Student: Which surface of the target, a HigA family addiction module antidote protein, does this 82-residue minibinder cover?

The target sequence is: MSKSSTITDRSDWLHIPHAGELLVSEFMEPLQLDTSALAKSIEVDQARLQALIDGSKRVDGELDLRLTRYFRLSEGFFLRLQASAELRTAKRALNGELDRIQPRAA

The starting binder is: PTMEEKEEAFRKAVREALVLFNEAKTVEQVEEIFKGIEAVFLDTVRFFQDNGNMKLKRKAQTAFDMAIISDAEAKFQELRNQ

Backbone model:
């Protein structure tokens, strides 16, 4: 209940897609690949791949290498997407708290 | 073209650019690839803006920032260190 707030259509909140969302929208959907077919092609458990897609587990090095090999992308592509999403999400949640930390003088 | 057709064309162009970044051997090649996909990106966001579709415009912007800029920067850094 408390976590099920209705999100009005305020897409200008700059939704931050996680790596699994981008895997689906930018690769799987355009290439007409479902989760079962992709999992088979990259030799991973379908449940593991589904967890990335759902956002319940992060991409790790092994999964990145299997995916980037399959899609012919630079190694680390999905890890970099994840890092970007995590930093952007954390920065938003911190809501200016970092301003209290004084950078160390060179 | 329809909104769907434009979105599909952009998705394909992004995917192709990412493959090209992986294959690039020189900084100049990365620059050429980036200029190419940047032009497609700008045309795409202009199309969505002209048609009042801010959701698709922002989706395209996010994909460009998180995928294209990230990969191009990583590849630049890789090639510079050779």
């Amino acid at each position: 209940m408390s976590k099920s707030s209705t999100i009005t259509d305020r897409s200008d909140w700059l939704h931050i897609p996680h790596a699994g969302e981008l895997l689906v929208s930018e690769f799987m959907e355009p290439l007409q690949l479902d989760t079962s077919a992709l999992a088979k092609s990259i030799e991973v458990d379908q449940a593991r791949l589904q967890a990335l897609i759902d956002g319940s587990k992060r991409v790790d090095g092994e999964l990145d290498l299997r995916l980037t090999r399959y899609f012919r992308l630079s190694e680390g592509f999905f890890l970099r997407l994840q890092a970007s999403a995590e930093l952007r999400t954390a920065k938003r949640a911190l809501n200016g708290e970092l301003d209290r930390i004084q950078p160390r003088a060179a | 073209p329809t909104m769907e057709e434009k979105e599909e064309a952009f998705r394909k162009a992004v995917r192709e650019a990412l493959v090209l970044f992986n294959e690039a051997k020189t900084v100049e090649q990365v620059e050429e690839i980036f200029k190419g996909i940047e032009a497609v990106f700008l045309d795409t966001v202009r199309f969505f803006q002209d048609n009042g579709n801010m959701k698709l415009k922002r989706k395209a912007q996010t994909a460009f920032d998180m995928a294209i800029i990230s990969d191009a920067e990583a590849k630049f850094q890789e090639l510079r260190n050779q």

Tutor: It covers a mostly helical patch, where the target's hydrophobic F27, L31, L73 and F77 lie among charged residues such as E26, R72 and R80. The binder meets it with helices 1 and 3. Every structure and effect we discuss comes from computational prediction, not measurement.

Student: How would you characterise the impact of R15->H, in binder helix 1, on the bound state?

Tutor: It is predicted to be stabilised. Arginine rests against target F27 and L31. Histidine keeps F27 and trades L31 for F71, where a new backbone hydrogen bond may explain the gain. This becomes the best design so far, the basis for the next step.

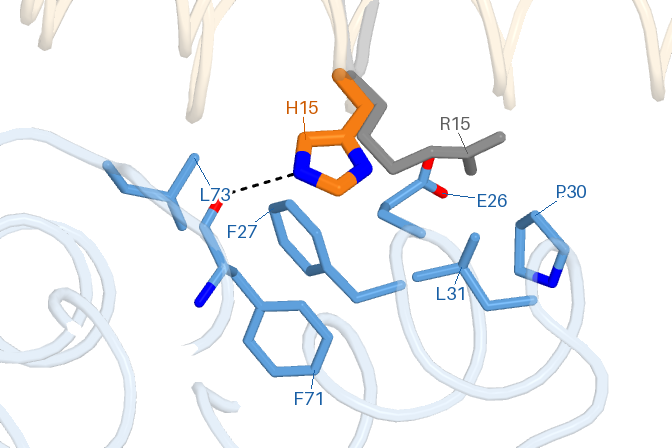
R15->H near target F27, L31 and F71, with the old side chain gray, the new one orange and target residues blue. Each close-up shows one of several predicted models, with close polar atoms joined by dashes; the discussion ignores those that don't recur across predictions.

Student: Would N22->G with M66->W hurt the binder's grip?

Tutor: Yes, predicted binding weakens greatly. In helix 1, glycine loses asparagine's hydrogen bond to the target's R72 backbone and its contact with L73. In helix 3, the bulkier tryptophan exchanges target L22 for I16. The binder also shifts, and either edit could be responsible.

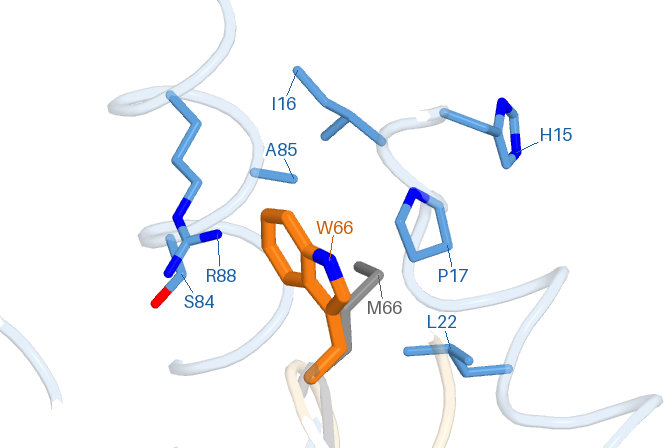
M66->W near target I16, P17 and L22, with the old binder laid onto the new pose.

Student: Does N22->T represent an improvement in binding?

Tutor: No, a predicted regression. Threonine still touches target L73 and S74 but misses the R72 backbone, perhaps because its polar group has less reach. Binder R11 also trades its bonds to target S25 and E29 for a salt bridge with E26.

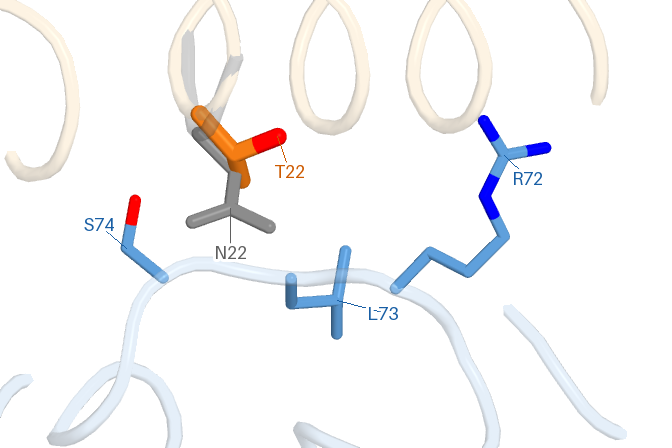
N22->T beside target R72, L73 and S74.

Student: Would M54->G with D65->P, both in helix 3, hurt how this binder sticks?

Tutor: Yes, it's predicted to hurt badly. Beforehand, M54 lies against target W13 and D65 grazes target R88; afterwards, the binder cannot be placed reliably. Glycine and proline both tend to destabilise helices, so the damage may be structural.

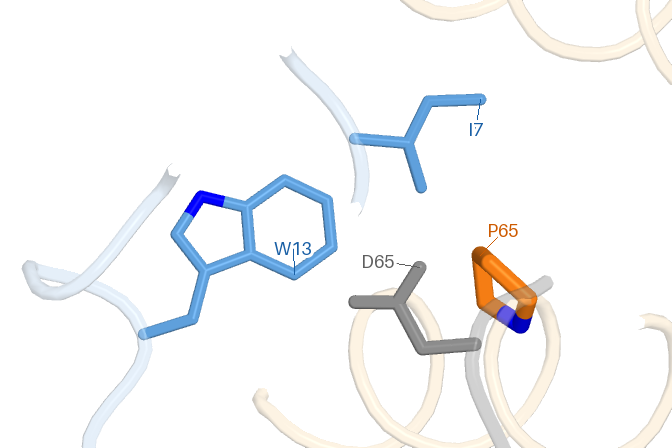
D65->P with target I7 and W13, the old binder overlaid on the new pose.

Student: What does N22->F do to the bound state?

Tutor: It is strongly destabilised in the prediction, with no dependable arrangement left. Phenylalanine's side chain cannot hydrogen bond to the target's R72 backbone, and its ring may crowd that loop.

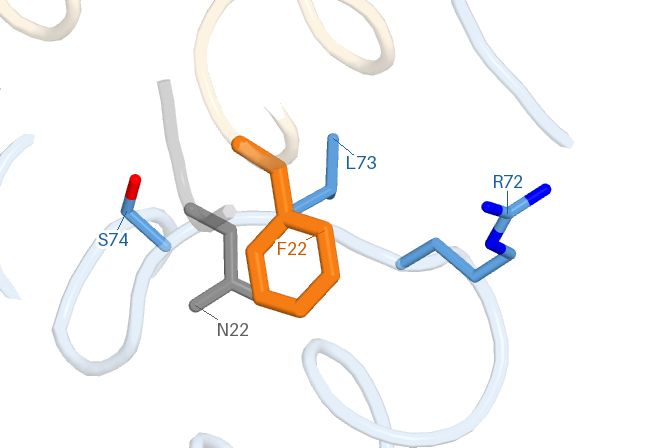
N22->F with target R72, L73 and S74.

Student: Would L18->R with E23->D, in helix 1, loosen the grip?

Tutor: Yes, it is expected to weaken binding severely. L18 normally nestles among target F27, L73 and F77, while E23 pairs with target R72. The variant has no trustworthy placement. Burying a charge and shortening the acid could each be costly, but their effects aren't separated.

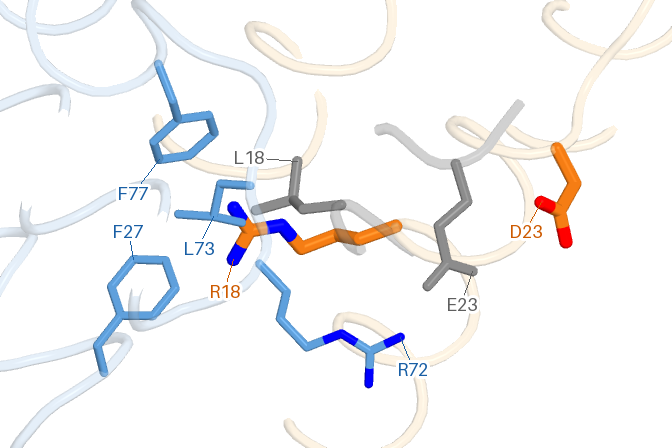
L18->R and E23->D near target F27, R72, L73 and F77.

Student: Is D71->N, in helix 3, an improvement?

Tutor: No, a large predicted regression. Contact with target F77 survives, but the salt bridge to target R80 becomes a hydrogen bond. Elsewhere, binder H15 loses target F71 and binder L18 loses target L73, so the cost may extend beyond the missing charge.

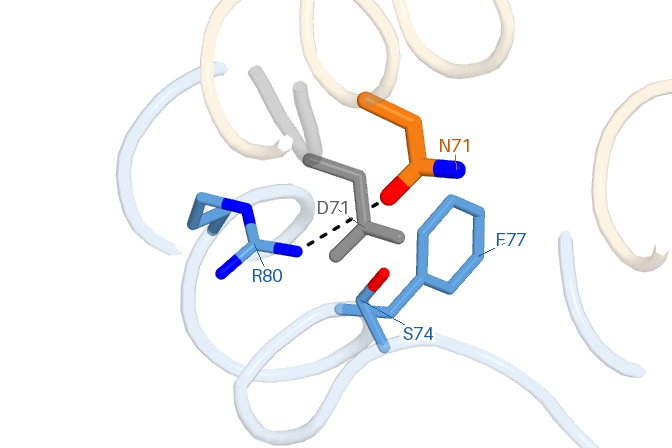
D71->N beside target S74, F77 and R80.

Student: Would R11->K, in helix 1, hurt how the binder sticks?

Tutor: No, it's predicted to help, actually. Lysine keeps the hydrogen bond to the target's S25 backbone and the contacts with E26 and P30. It gives up a salt bridge with target E29 but settles against S25, while binder K55 gains target D12. The smaller charged tip may simply fit better. K11 joins H15 in the best design so far.

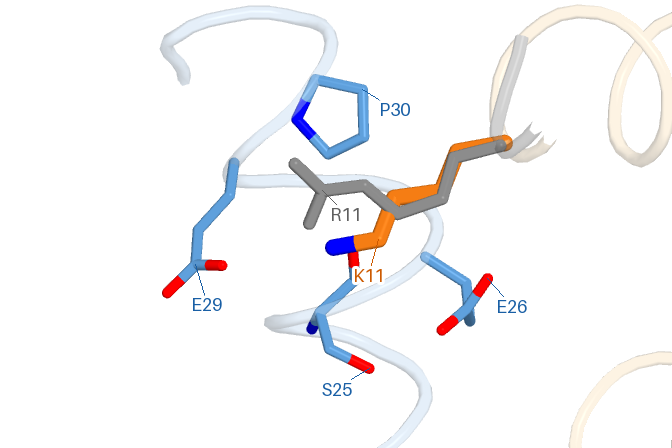
R11->K among target S25, E26, E29 and P30.

Student: How does V19->E, in helix 1, affect the bound state?

Tutor: Its predicted stability is essentially unaltered. Glutamate touches target R72 as valine does and adds a salt bridge, whose benefit may be offset by the cost of shedding water. V19 stays.

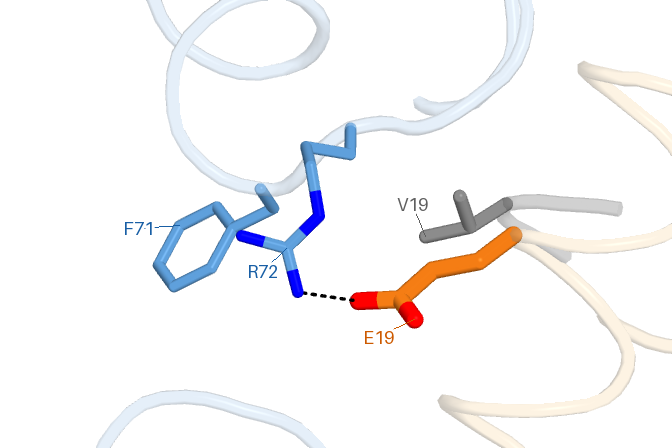
V19->E beside target F71 and R72.

Student: Would K11->G with K55->R hurt the grip?

Tutor: Yes, modelled binding is much weaker. Glycine loses the hydrogen bond to target S25 and the contact with P30, and only brushes E26. In helix 3, arginine fails to keep lysine's contact with target D12. Both losses may contribute.

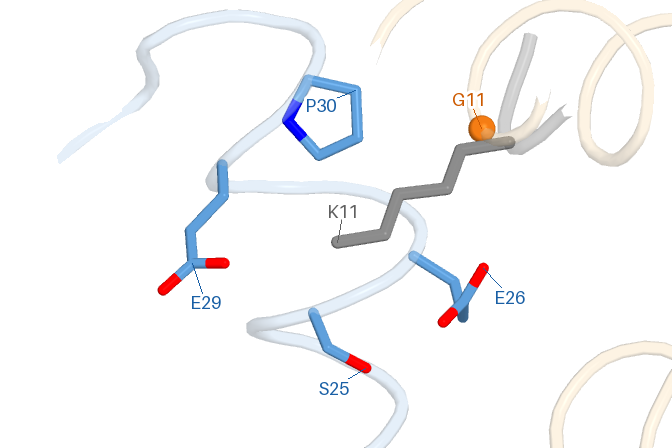
K11->G near target S25, E26 and P30.

Student: Does E23->Y improve binding?

Tutor: No, it is a major computed regression. The salt bridge with target R72 disappears, and tyrosine finds no lasting partner. The binder moves, losing contacts with target F71, D12 and W13, which suggests that a bulky neutral ring here disturbs its whole seating.

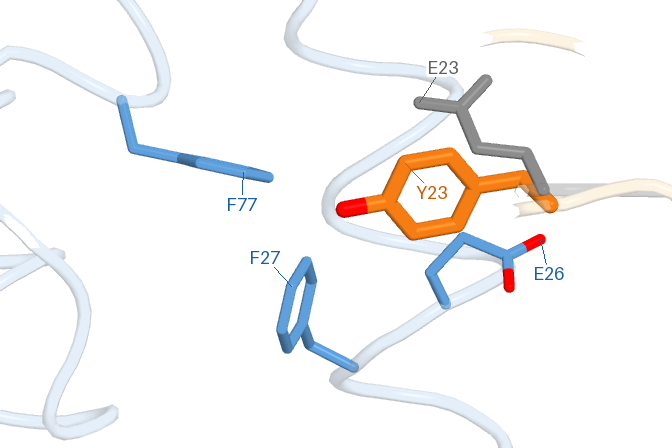
E23->Y with target E26, F27 and F77, the old binder superimposed on the new pose.

Student: Would D71->R hurt how it sticks?

Tutor: Yes, it's predicted to hurt a great deal, and no convincing complex forms. The acid that pairs with target R80 becomes another positive charge, so repulsion is a likely cause.

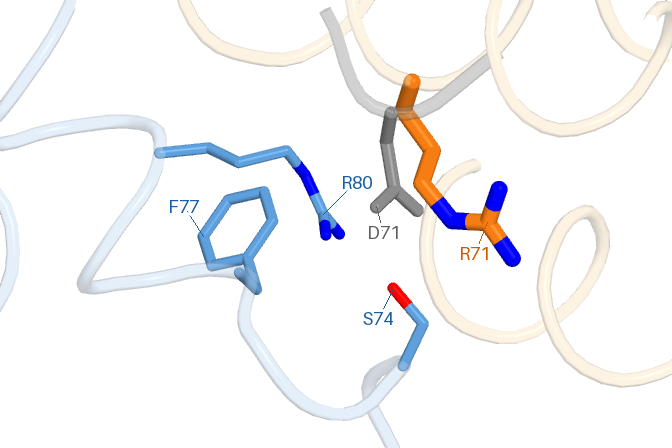
D71->R near target S74, F77 and R80.

Student: How would you characterise the bound state after H15->I with A74->Q?

Tutor: About as stable as before, by prediction. Isoleucine keeps target F27 and replaces the F71 interactions with hydrophobic contact to P30 and L31, possibly an even trade. In helix 3, glutamine leans on target R80 just as alanine does. Neither edit is kept.

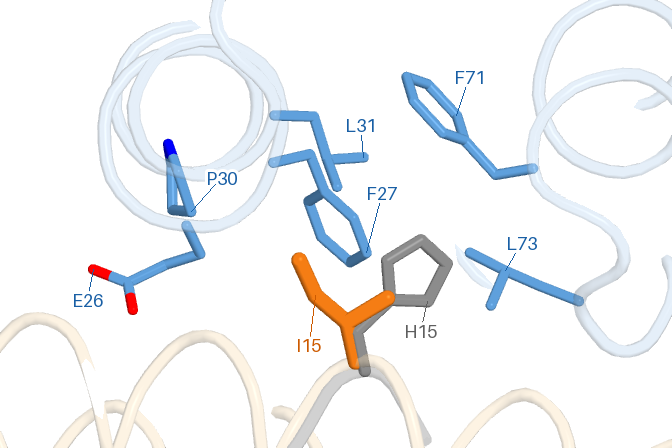
H15->I among target F27, P30, L31 and F71.

Student: Would H15->R with A63->V weaken the grip?

Tutor: No, it is expected to improve it. Arginine leaves target F71, lies across F27, P30 and L31, and hydrogen bonds to the E26 backbone. In helix 3, valine presses against target E26, which alanine scarcely reaches. Since histidine beats arginine earlier, the valine or the presence of K11 may matter, but no step isolates this. Both edits enter the best design so far.

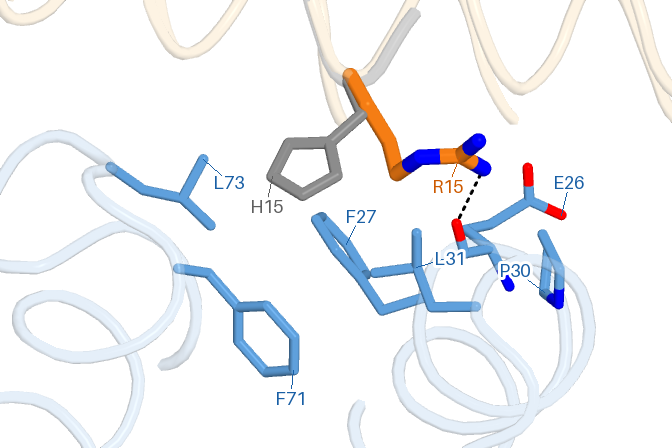
H15->R among target E26, F27, P30, L31 and F71.

Student: Is V19->K with S70->R an improvement?

Tutor: No, a steep predicted regression. Lysine still touches target R72 but brings a like charge close to it. In helix 3, serine only skims target R80, whereas arginine hydrogen bonds to target S84. Added positive charge near the target's arginines may outweigh that bond, though neither edit can be blamed alone.

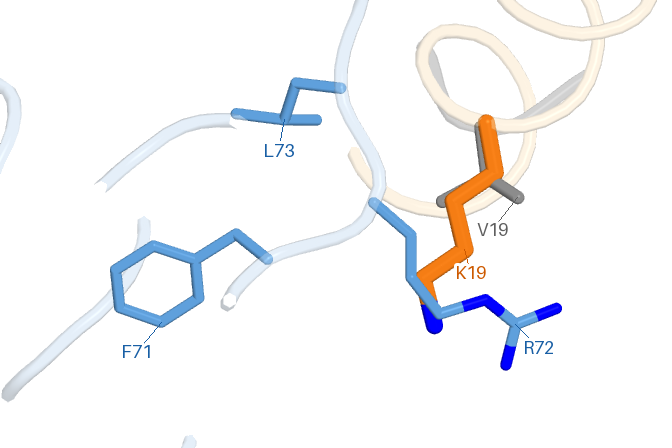
V19->K beside target F71, R72 and L73.

Student: Would D71->L make the binder stick less well?

Tutor: Yes, it's predicted to hurt. Leucine forfeits the salt bridge with target R80 and makes only glancing contact with it and S74, apparently gaining little from its hydrophobic bulk.

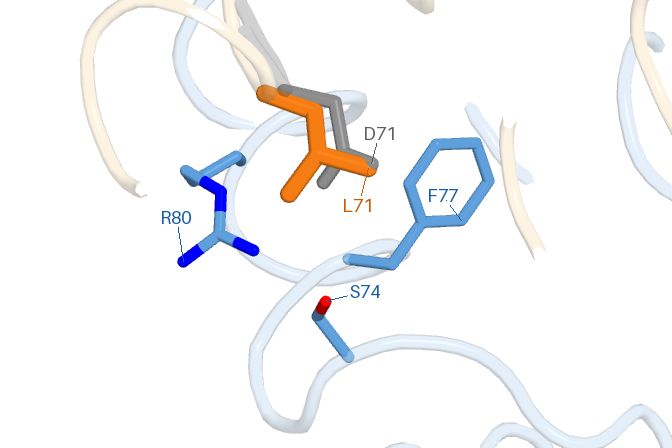
D71->L with target S74, F77 and R80.

Student: What is the impact of D71->T on the bound state?

Tutor: It is predicted to be roughly unaltered, and D71 stays. Threonine also loses the salt bridge, hardly reaching target S74, F77 or R80. The bridge therefore seems dispensable, and the contacts don't explain why threonine is tolerated when asparagine and leucine are not.

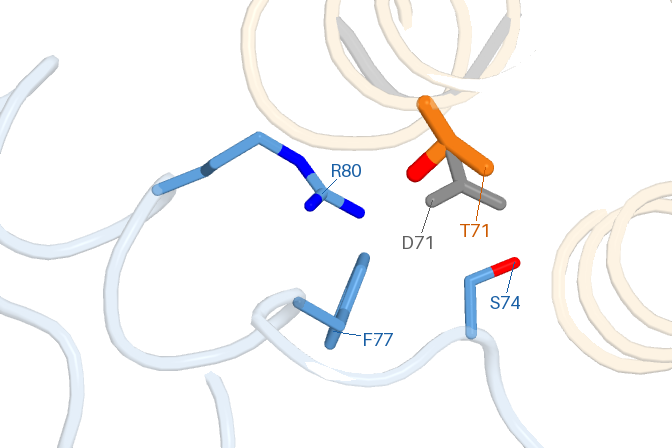
D71->T beside target S74, F77 and R80.

Student: Which design ranks best overall?

Tutor: The one carrying R11->K and A63->V, with position 15 back at arginine. Its predicted binding is far better than the start's, and its modelled interface is confident.

Its sequence is: PTMEEKEEAFKKAVREALVLFNEAKTVEQVEEIFKGIEAVFLDTVRFFQDNGNMKLKRKAQTVFDMAIISDAEAKFQELRNQ

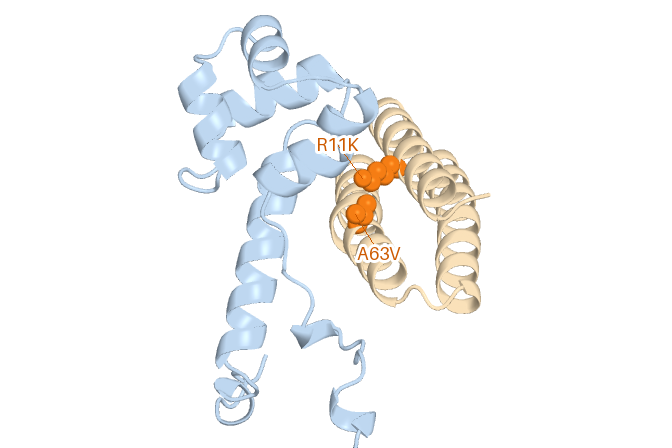
The whole final complex, with the target pale blue, the binder pale orange, and the side chains from R11->K and A63->V as orange spheres.

Student: So what does this target want from a binder?

Tutor: The predictions favor a hydrophobic centre edged by polar contacts. Binder L18 and A67 cover target F77, and the flexible M66 lies among target P17, L22, S84, A85 and R88, though none of the three is edited alone.

In helix 1, they favor lysine at 11 and asparagine at 22, which bond to the target backbone at S25 and R72. Position 15 accepts several side chains that cover target F27, with arginine ranking best alongside K11 and a valine at 63 against target E26. Near target R72, valine or glutamate suits position 19, and glutamate is preferred at 23. In helix 3, position 71 favors aspartate facing target R80 and tolerates threonine.

They disfavor glycine, threonine or phenylalanine at 22, tyrosine at 23, and asparagine, leucine or arginine at 71. Less certainly, because the evidence comes from paired edits, they also argue against charge in the hydrophobic centre, extra bulk at 66, positive charge beside target R72, and glycine or proline within the helices.